User: The target is adenosylcobinamide kinase from Bacteroidota.

Target sequence: MSDKIIHIITGGQRSGKSEYGEEIALSLDDKPTYLATSKCWDDEFRKRIEIHKNRRTSNWTTIEETLHLSQTTTVNKVLFIDCITLWLTNVMDYFKYDPDLSFDFVVKEWNVLCEKNNIVIAITNEIGLGVIPMEKATRKFVDLQGKVNQYIAKKATKVDFMVSGIPIHTKG

Starting nanobody, numbered sequentially along the chain: QLQLVESGGGLVQAGGSLRLSCTASGSTFIMGWFRQGPGKEREFVAYIFWIAGITYYADSVKGRFTISRDNAKNTLYLQMNSLKSEDTAVYYCAARLSLRSDFDVWGKGTRVTVSS

Modelled complex:
């Protein structure tokens, strides 16, 4: 209860978020759980998951869950989520791009997930900092990502923003 | 029914650059590029989550190829730089229409030939 860690790592794509988060996960757990929010549906994605396992000498446990993160089960100390943004694409697709239903679902799932797990490290993105396309569905998604990032960061114990592989500690 | 139309293939010298385009007739969830070289099986090159813009690349093209999209034009791009003879292939645009589908929609392909 008192030792809960909810650590959000955000930034641009290829900012070093995953590497940084993996280092933290391994510093806290010899056998962390990697939660992939995208299905492993092709050989190249499967190879990427295996590279993560082999890059470190520790035994990562890998699970896949695209929608109902609250229903995941792990016996390991650390849950490492890669990533919130891909989870949001799945949720928006499921709710036919209704942002209010999507946000409500994400909040409920996130709250339960964080109650069930003492150490959560989650990768997300700051997609609203770049050029935002005029296309309506894309703008709805950018807005949803921003709202979710604000929600999960407000409830987090630690937040880092990655700039060129260097973390800026914005909270905790 | 969703249709994918590729363009931009051609003959290019090693070290050169080429840009492929693929126009989709409707909405997609994920779009990507695959290629099939002479006598080889079709292989993954790159894909992009259409709305989020998150990209993934095969190791063989990482750092040389860039996938991108223009949501307003419903067009996928592949910028290919530092081309090598092993990049010679027919390049296919492909799409997944939802979370639960596979890459079920394919273009006819566009040929890229890299000469020395």

All structures and binding effects here are inferred by computation rather than measured.

What does F49P do to the binder?

Reply: F49P is predicted to be deleterious, so the starting design remains the incumbent, the best so far. Binder F49 rests against L86 in a target helix, while the mutant has no reliable placement. Proline removes the aromatic ring and restricts the backbone, and either effect could be responsible.

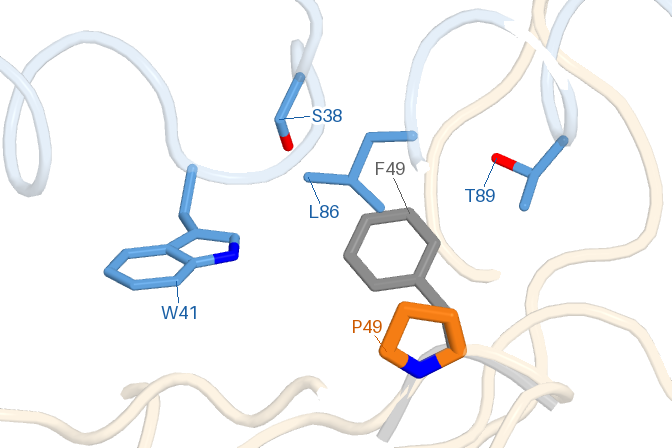
F49P is shown with the old side chain gray, the new one orange, and target S38, W41, L86 and T89 blue. Each close-up shows one of several predicted models, with close polar atoms joined by dashes; only those that persist from model to model count as bonds in the text.

User: What about A52L?

Reply: It scores below the incumbent. Binder A52 touches F141 on a target helix, and with leucine the binding arrangement becomes uncertain. Leucine normally suits an aromatic neighbor, so there may be too little room.

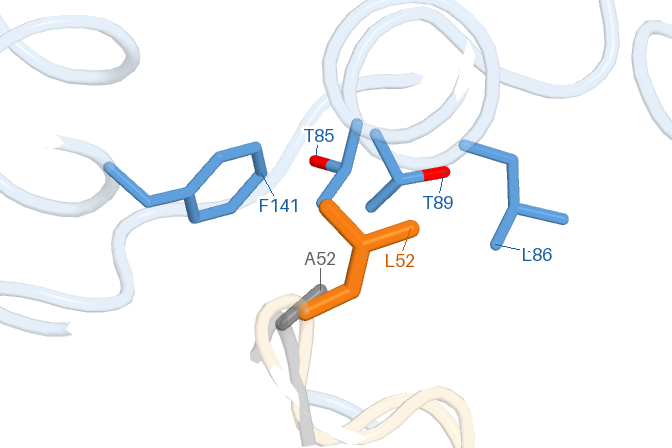
A52L is overlaid on the earlier pose beside target T85, L86, T89 and F141.

User: How does S98Y fare?

Reply: This swap is computed to be unfavorable. Binder S98 only grazes target D93, and the tyrosine mutant cannot be placed with confidence. A large ring may fit poorly there, though so faint a contact explains little.

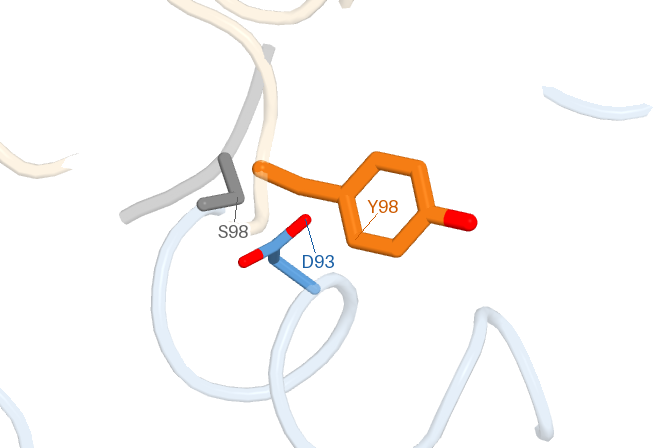
S98Y is overlaid on the earlier pose next to target D93.

User: And A52S?

Reply: A52S is predicted to be harmful. The alanine's contact with target F141 gives way to an uncertain pose. Serine adds little bulk, so the cost may come from putting a hydroxyl against a nonpolar ring.

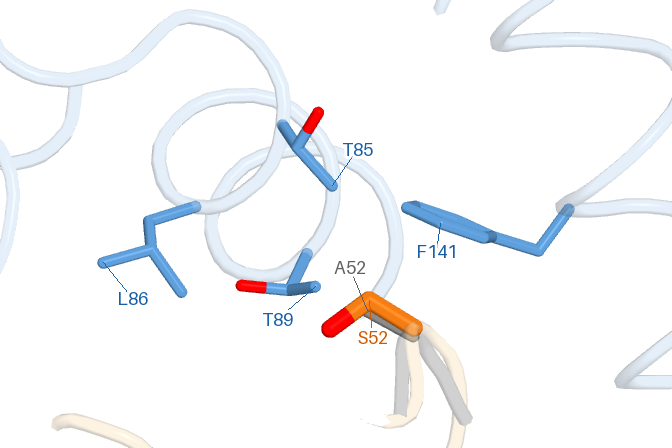
A52S is superimposed on the earlier pose with target T85, L86, T89 and F141.

User: What happens with I54H?

Reply: It is expected to reduce affinity. Binder I54 lies against T85 and L86 on a target helix, whereas the mutant finds no dependable position. A flat, polar histidine probably matches that patch less well than a branched hydrocarbon.

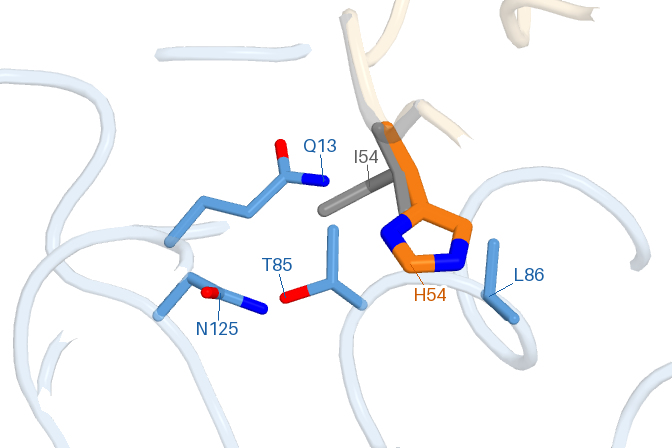
I54H is laid onto the earlier pose among target Q13, T85, L86 and N125.

User: And I54Y, at the same position?

Reply: That mutant also scores below the incumbent. Isoleucine's fit against target T85 and L86 is replaced by no clear binding mode, perhaps because tyrosine is too long and rigid.

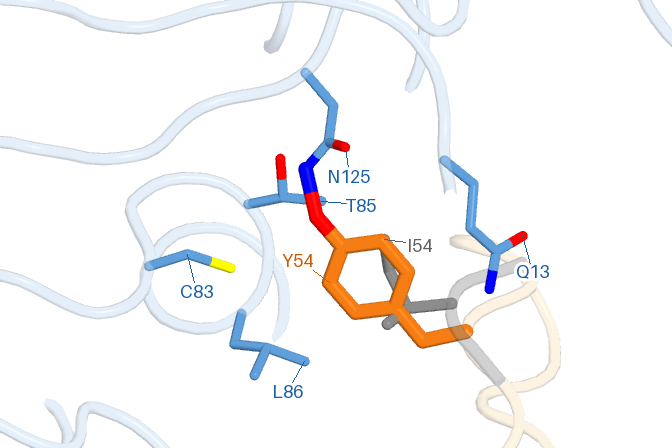
I54Y appears with target Q13, C83, T85, L86 and N125.

User: What does S98H do?

Reply: S98H is predicted to be beneficial, and this mutant becomes the incumbent. Like serine, histidine merely brushes target D93. Elsewhere, binder D59 gains a salt bridge with target R48. That charge pairing may contribute, but the local contact does not explain the gain.

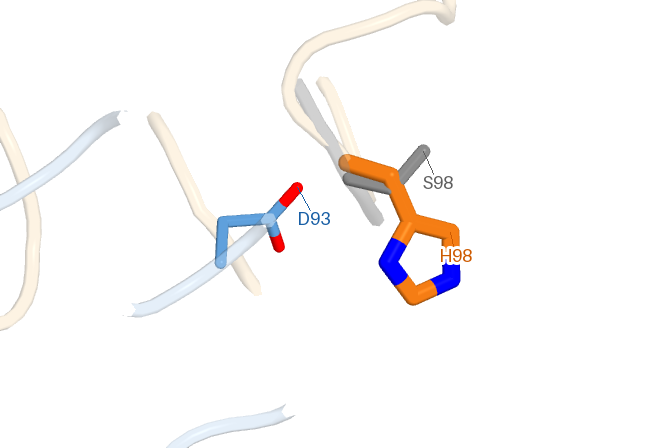
S98H is shown beside target D93.

User: What about adding A52T?

Reply: It scores far below the S98H incumbent and is dropped. Alanine still meets target F141, while the threonine mutant has no trustworthy pose. Threonine brings both a hydroxyl and a branch, plausibly too much for a tight, nonpolar spot.

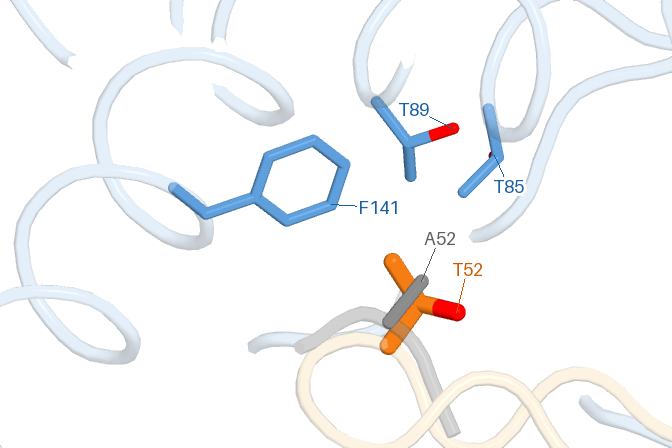
A52T appears with target T85, T89 and F141.

User: How does Y56N compare?

Reply: Y56N is computed to be strongly unfavorable. Binder Y56 leans on target L86, and with asparagine the complex is poorly defined. The short, polar amide probably cannot cover the leucine as the ring does.

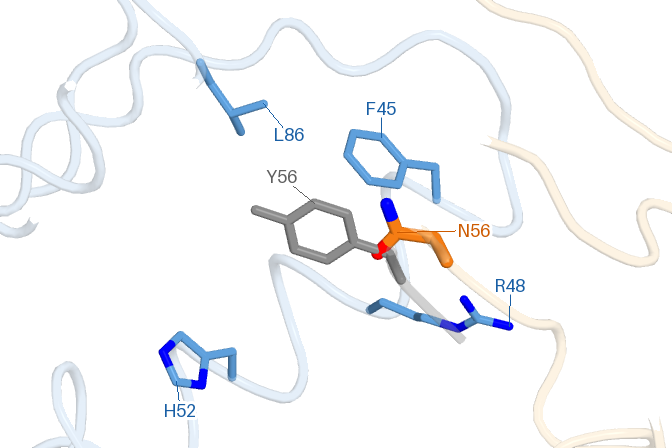
Y56N is shown with target F45, R48, H52 and L86.

User: What comes of I51L?

Reply: It is expected to enhance affinity, making I51L/S98H the incumbent. Just before the swap, binder I51 contacts target A137, T138 and F141. Leucine keeps A137 and F141, gives up T138 and reaches target Y97, which the starting design also touches. The side chains are equally large and both nonpolar, so the different branch point probably suits this helical surface better.

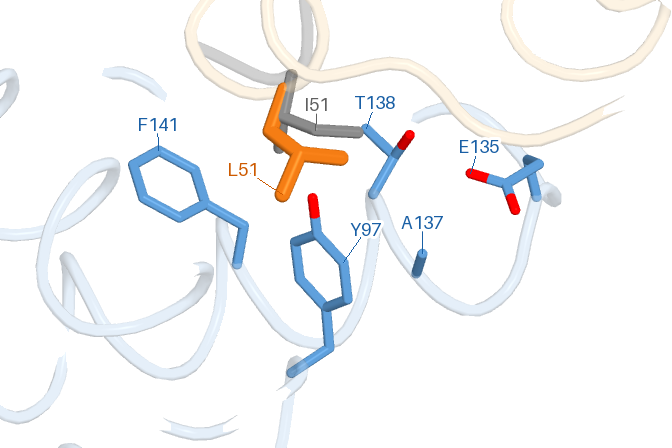
I51L is shown among target Y97, E135, A137, T138 and F141.

User: What does I54Y do on this background?

Reply: Here it is predicted to be highly deleterious, and I54 stays. Tyrosine retains the contacts with target T85 and L86, adds C83 and hydrogen-bonds to N125. However, the binder shifts, and its L99 loses its packing against target D93. Accommodating the ring may cost more across the interface than the new local contacts repay.

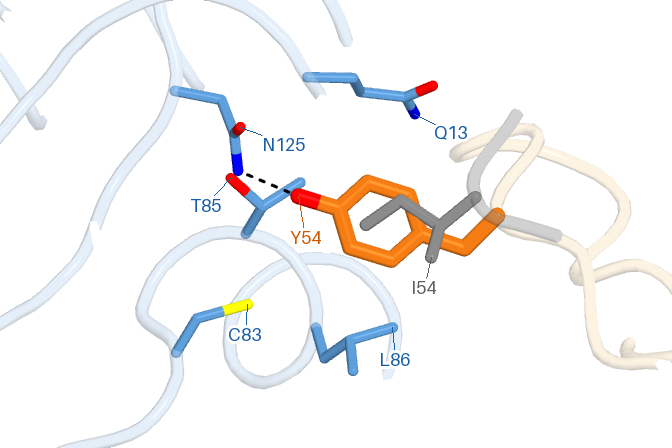
I54Y is drawn with target Q13, C83, T85, L86 and N125.

User: And A52Y?

Reply: A52Y scores far below the incumbent. Alanine sits against target F141, but tyrosine leaves the placement unresolved. With leucine, serine and threonine also computed to be unfavorable, the site seems to need something both small and nonpolar.

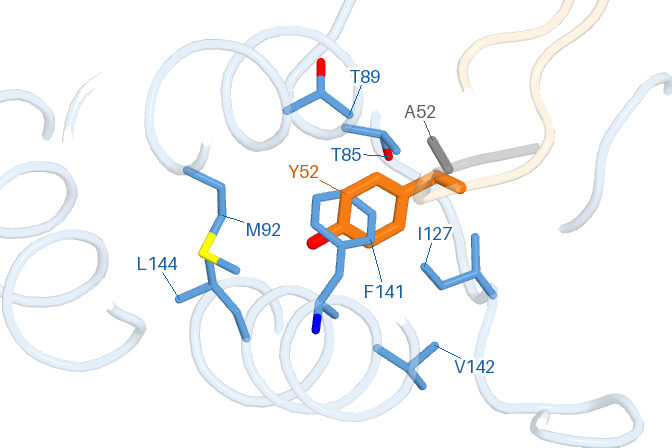
A52Y is overlaid on the earlier pose near target residues including M92, I127 and F141.

User: What is the effect of F29S?

Reply: It is expected to reduce affinity sharply. Binder F29 spreads over T89, N90 and D93 on a target helix, and no convincing pose emerges with serine. The broad ring likely supplies a packing surface that a small side chain cannot.

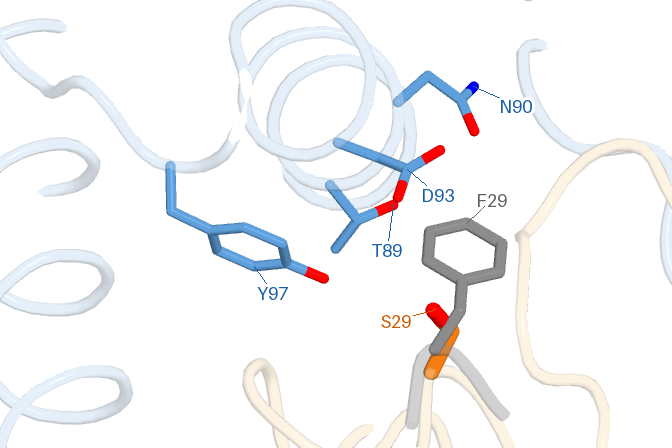
F29S appears with target T89, N90, D93 and Y97.

User: How about Y47E?

Reply: This swap is predicted to be very harmful. In the incumbent, binder Y47 rests on target F45, while the mutant's position is uncertain. Glutamate removes an aromatic pairing and may push a charge against a nonpolar surface.

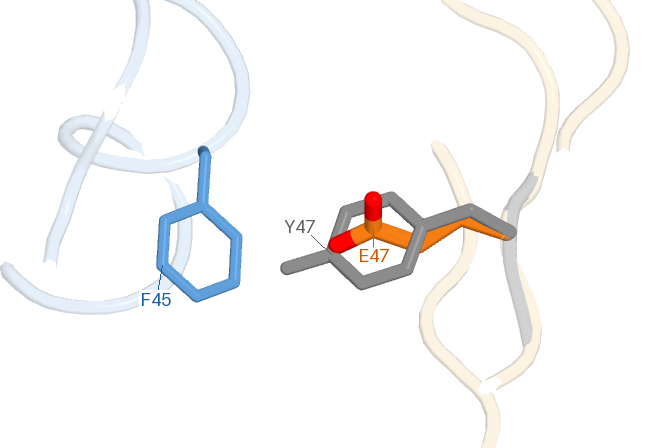
Y47E is superimposed on the earlier pose beside target F45.

User: What does A94I do?

Reply: A94I is computed to be favorable and joins the incumbent. Binder A94 has no consistent contact with the target, but isoleucine reaches W41 in a target loop. The binder repositions, its D104 now lying against W41 and hydrogen-bonding to it, while its F44 leaves target E44. Better enclosure of the tryptophan plausibly outweighs that loss.

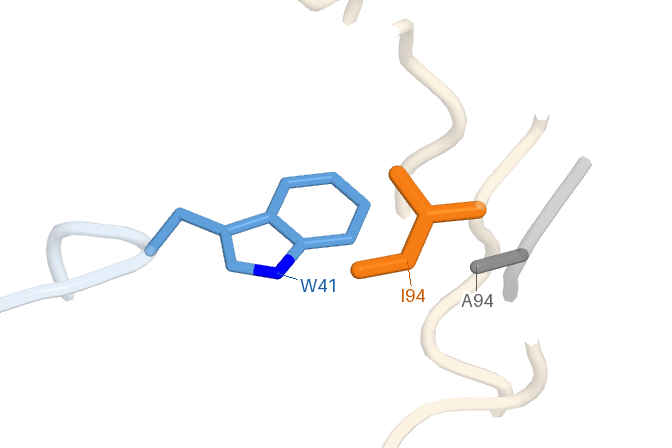
A94I is shown beside target W41.

User: Which design is best overall?

Reply: I51L/A94I/S98H, which scores far above the start and has a confidently predicted interface.

Its sequence is: QLQLVESGGGLVQAGGSLRLSCTASGSTFIMGWFRQGPGKEREFVAYIFWLAGITYYADSVKGRFTISRDNAKNTLYLQMNSLKSEDTAVYYCIARLHLRSDFDVWGKGTRVTVSS

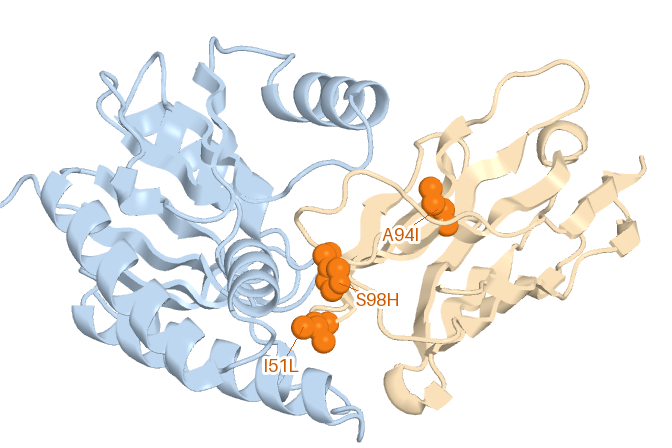
The whole complex shows the target in pale blue and the binder in pale orange, with the I51L/A94I/S98H side chains as orange spheres.

User: What does this target want from a binder?

Reply: The predictions favor closely fitted nonpolar side chains on the target's helices. Binder F29 lays an aromatic ring over target T89, N90 and D93, while aromatic F49 and branched I54 cover target L86. Around target F141, the preference is for leucine at binder position 51 and a small alanine at 52. Binder L99 adds packing on target L67, N90 and D93.

They also favor surrounding target W41, using isoleucine at binder position 94 alongside I30, F34, Y47 and D104. Polar contacts complete the final model: binder H98 and the L99 backbone hydrogen-bond to target D93, binder T55 to target Q13, and binder N71 to target T138.

In the binder, the predictions argue against added bulk or polarity at 52, histidine or tyrosine at 54, proline at 49 and tyrosine at 98. They also disfavor trading the rings at 29, 47 and 56 for the smaller polar or charged side chains tried, although Y56 is not among the final model's contacts.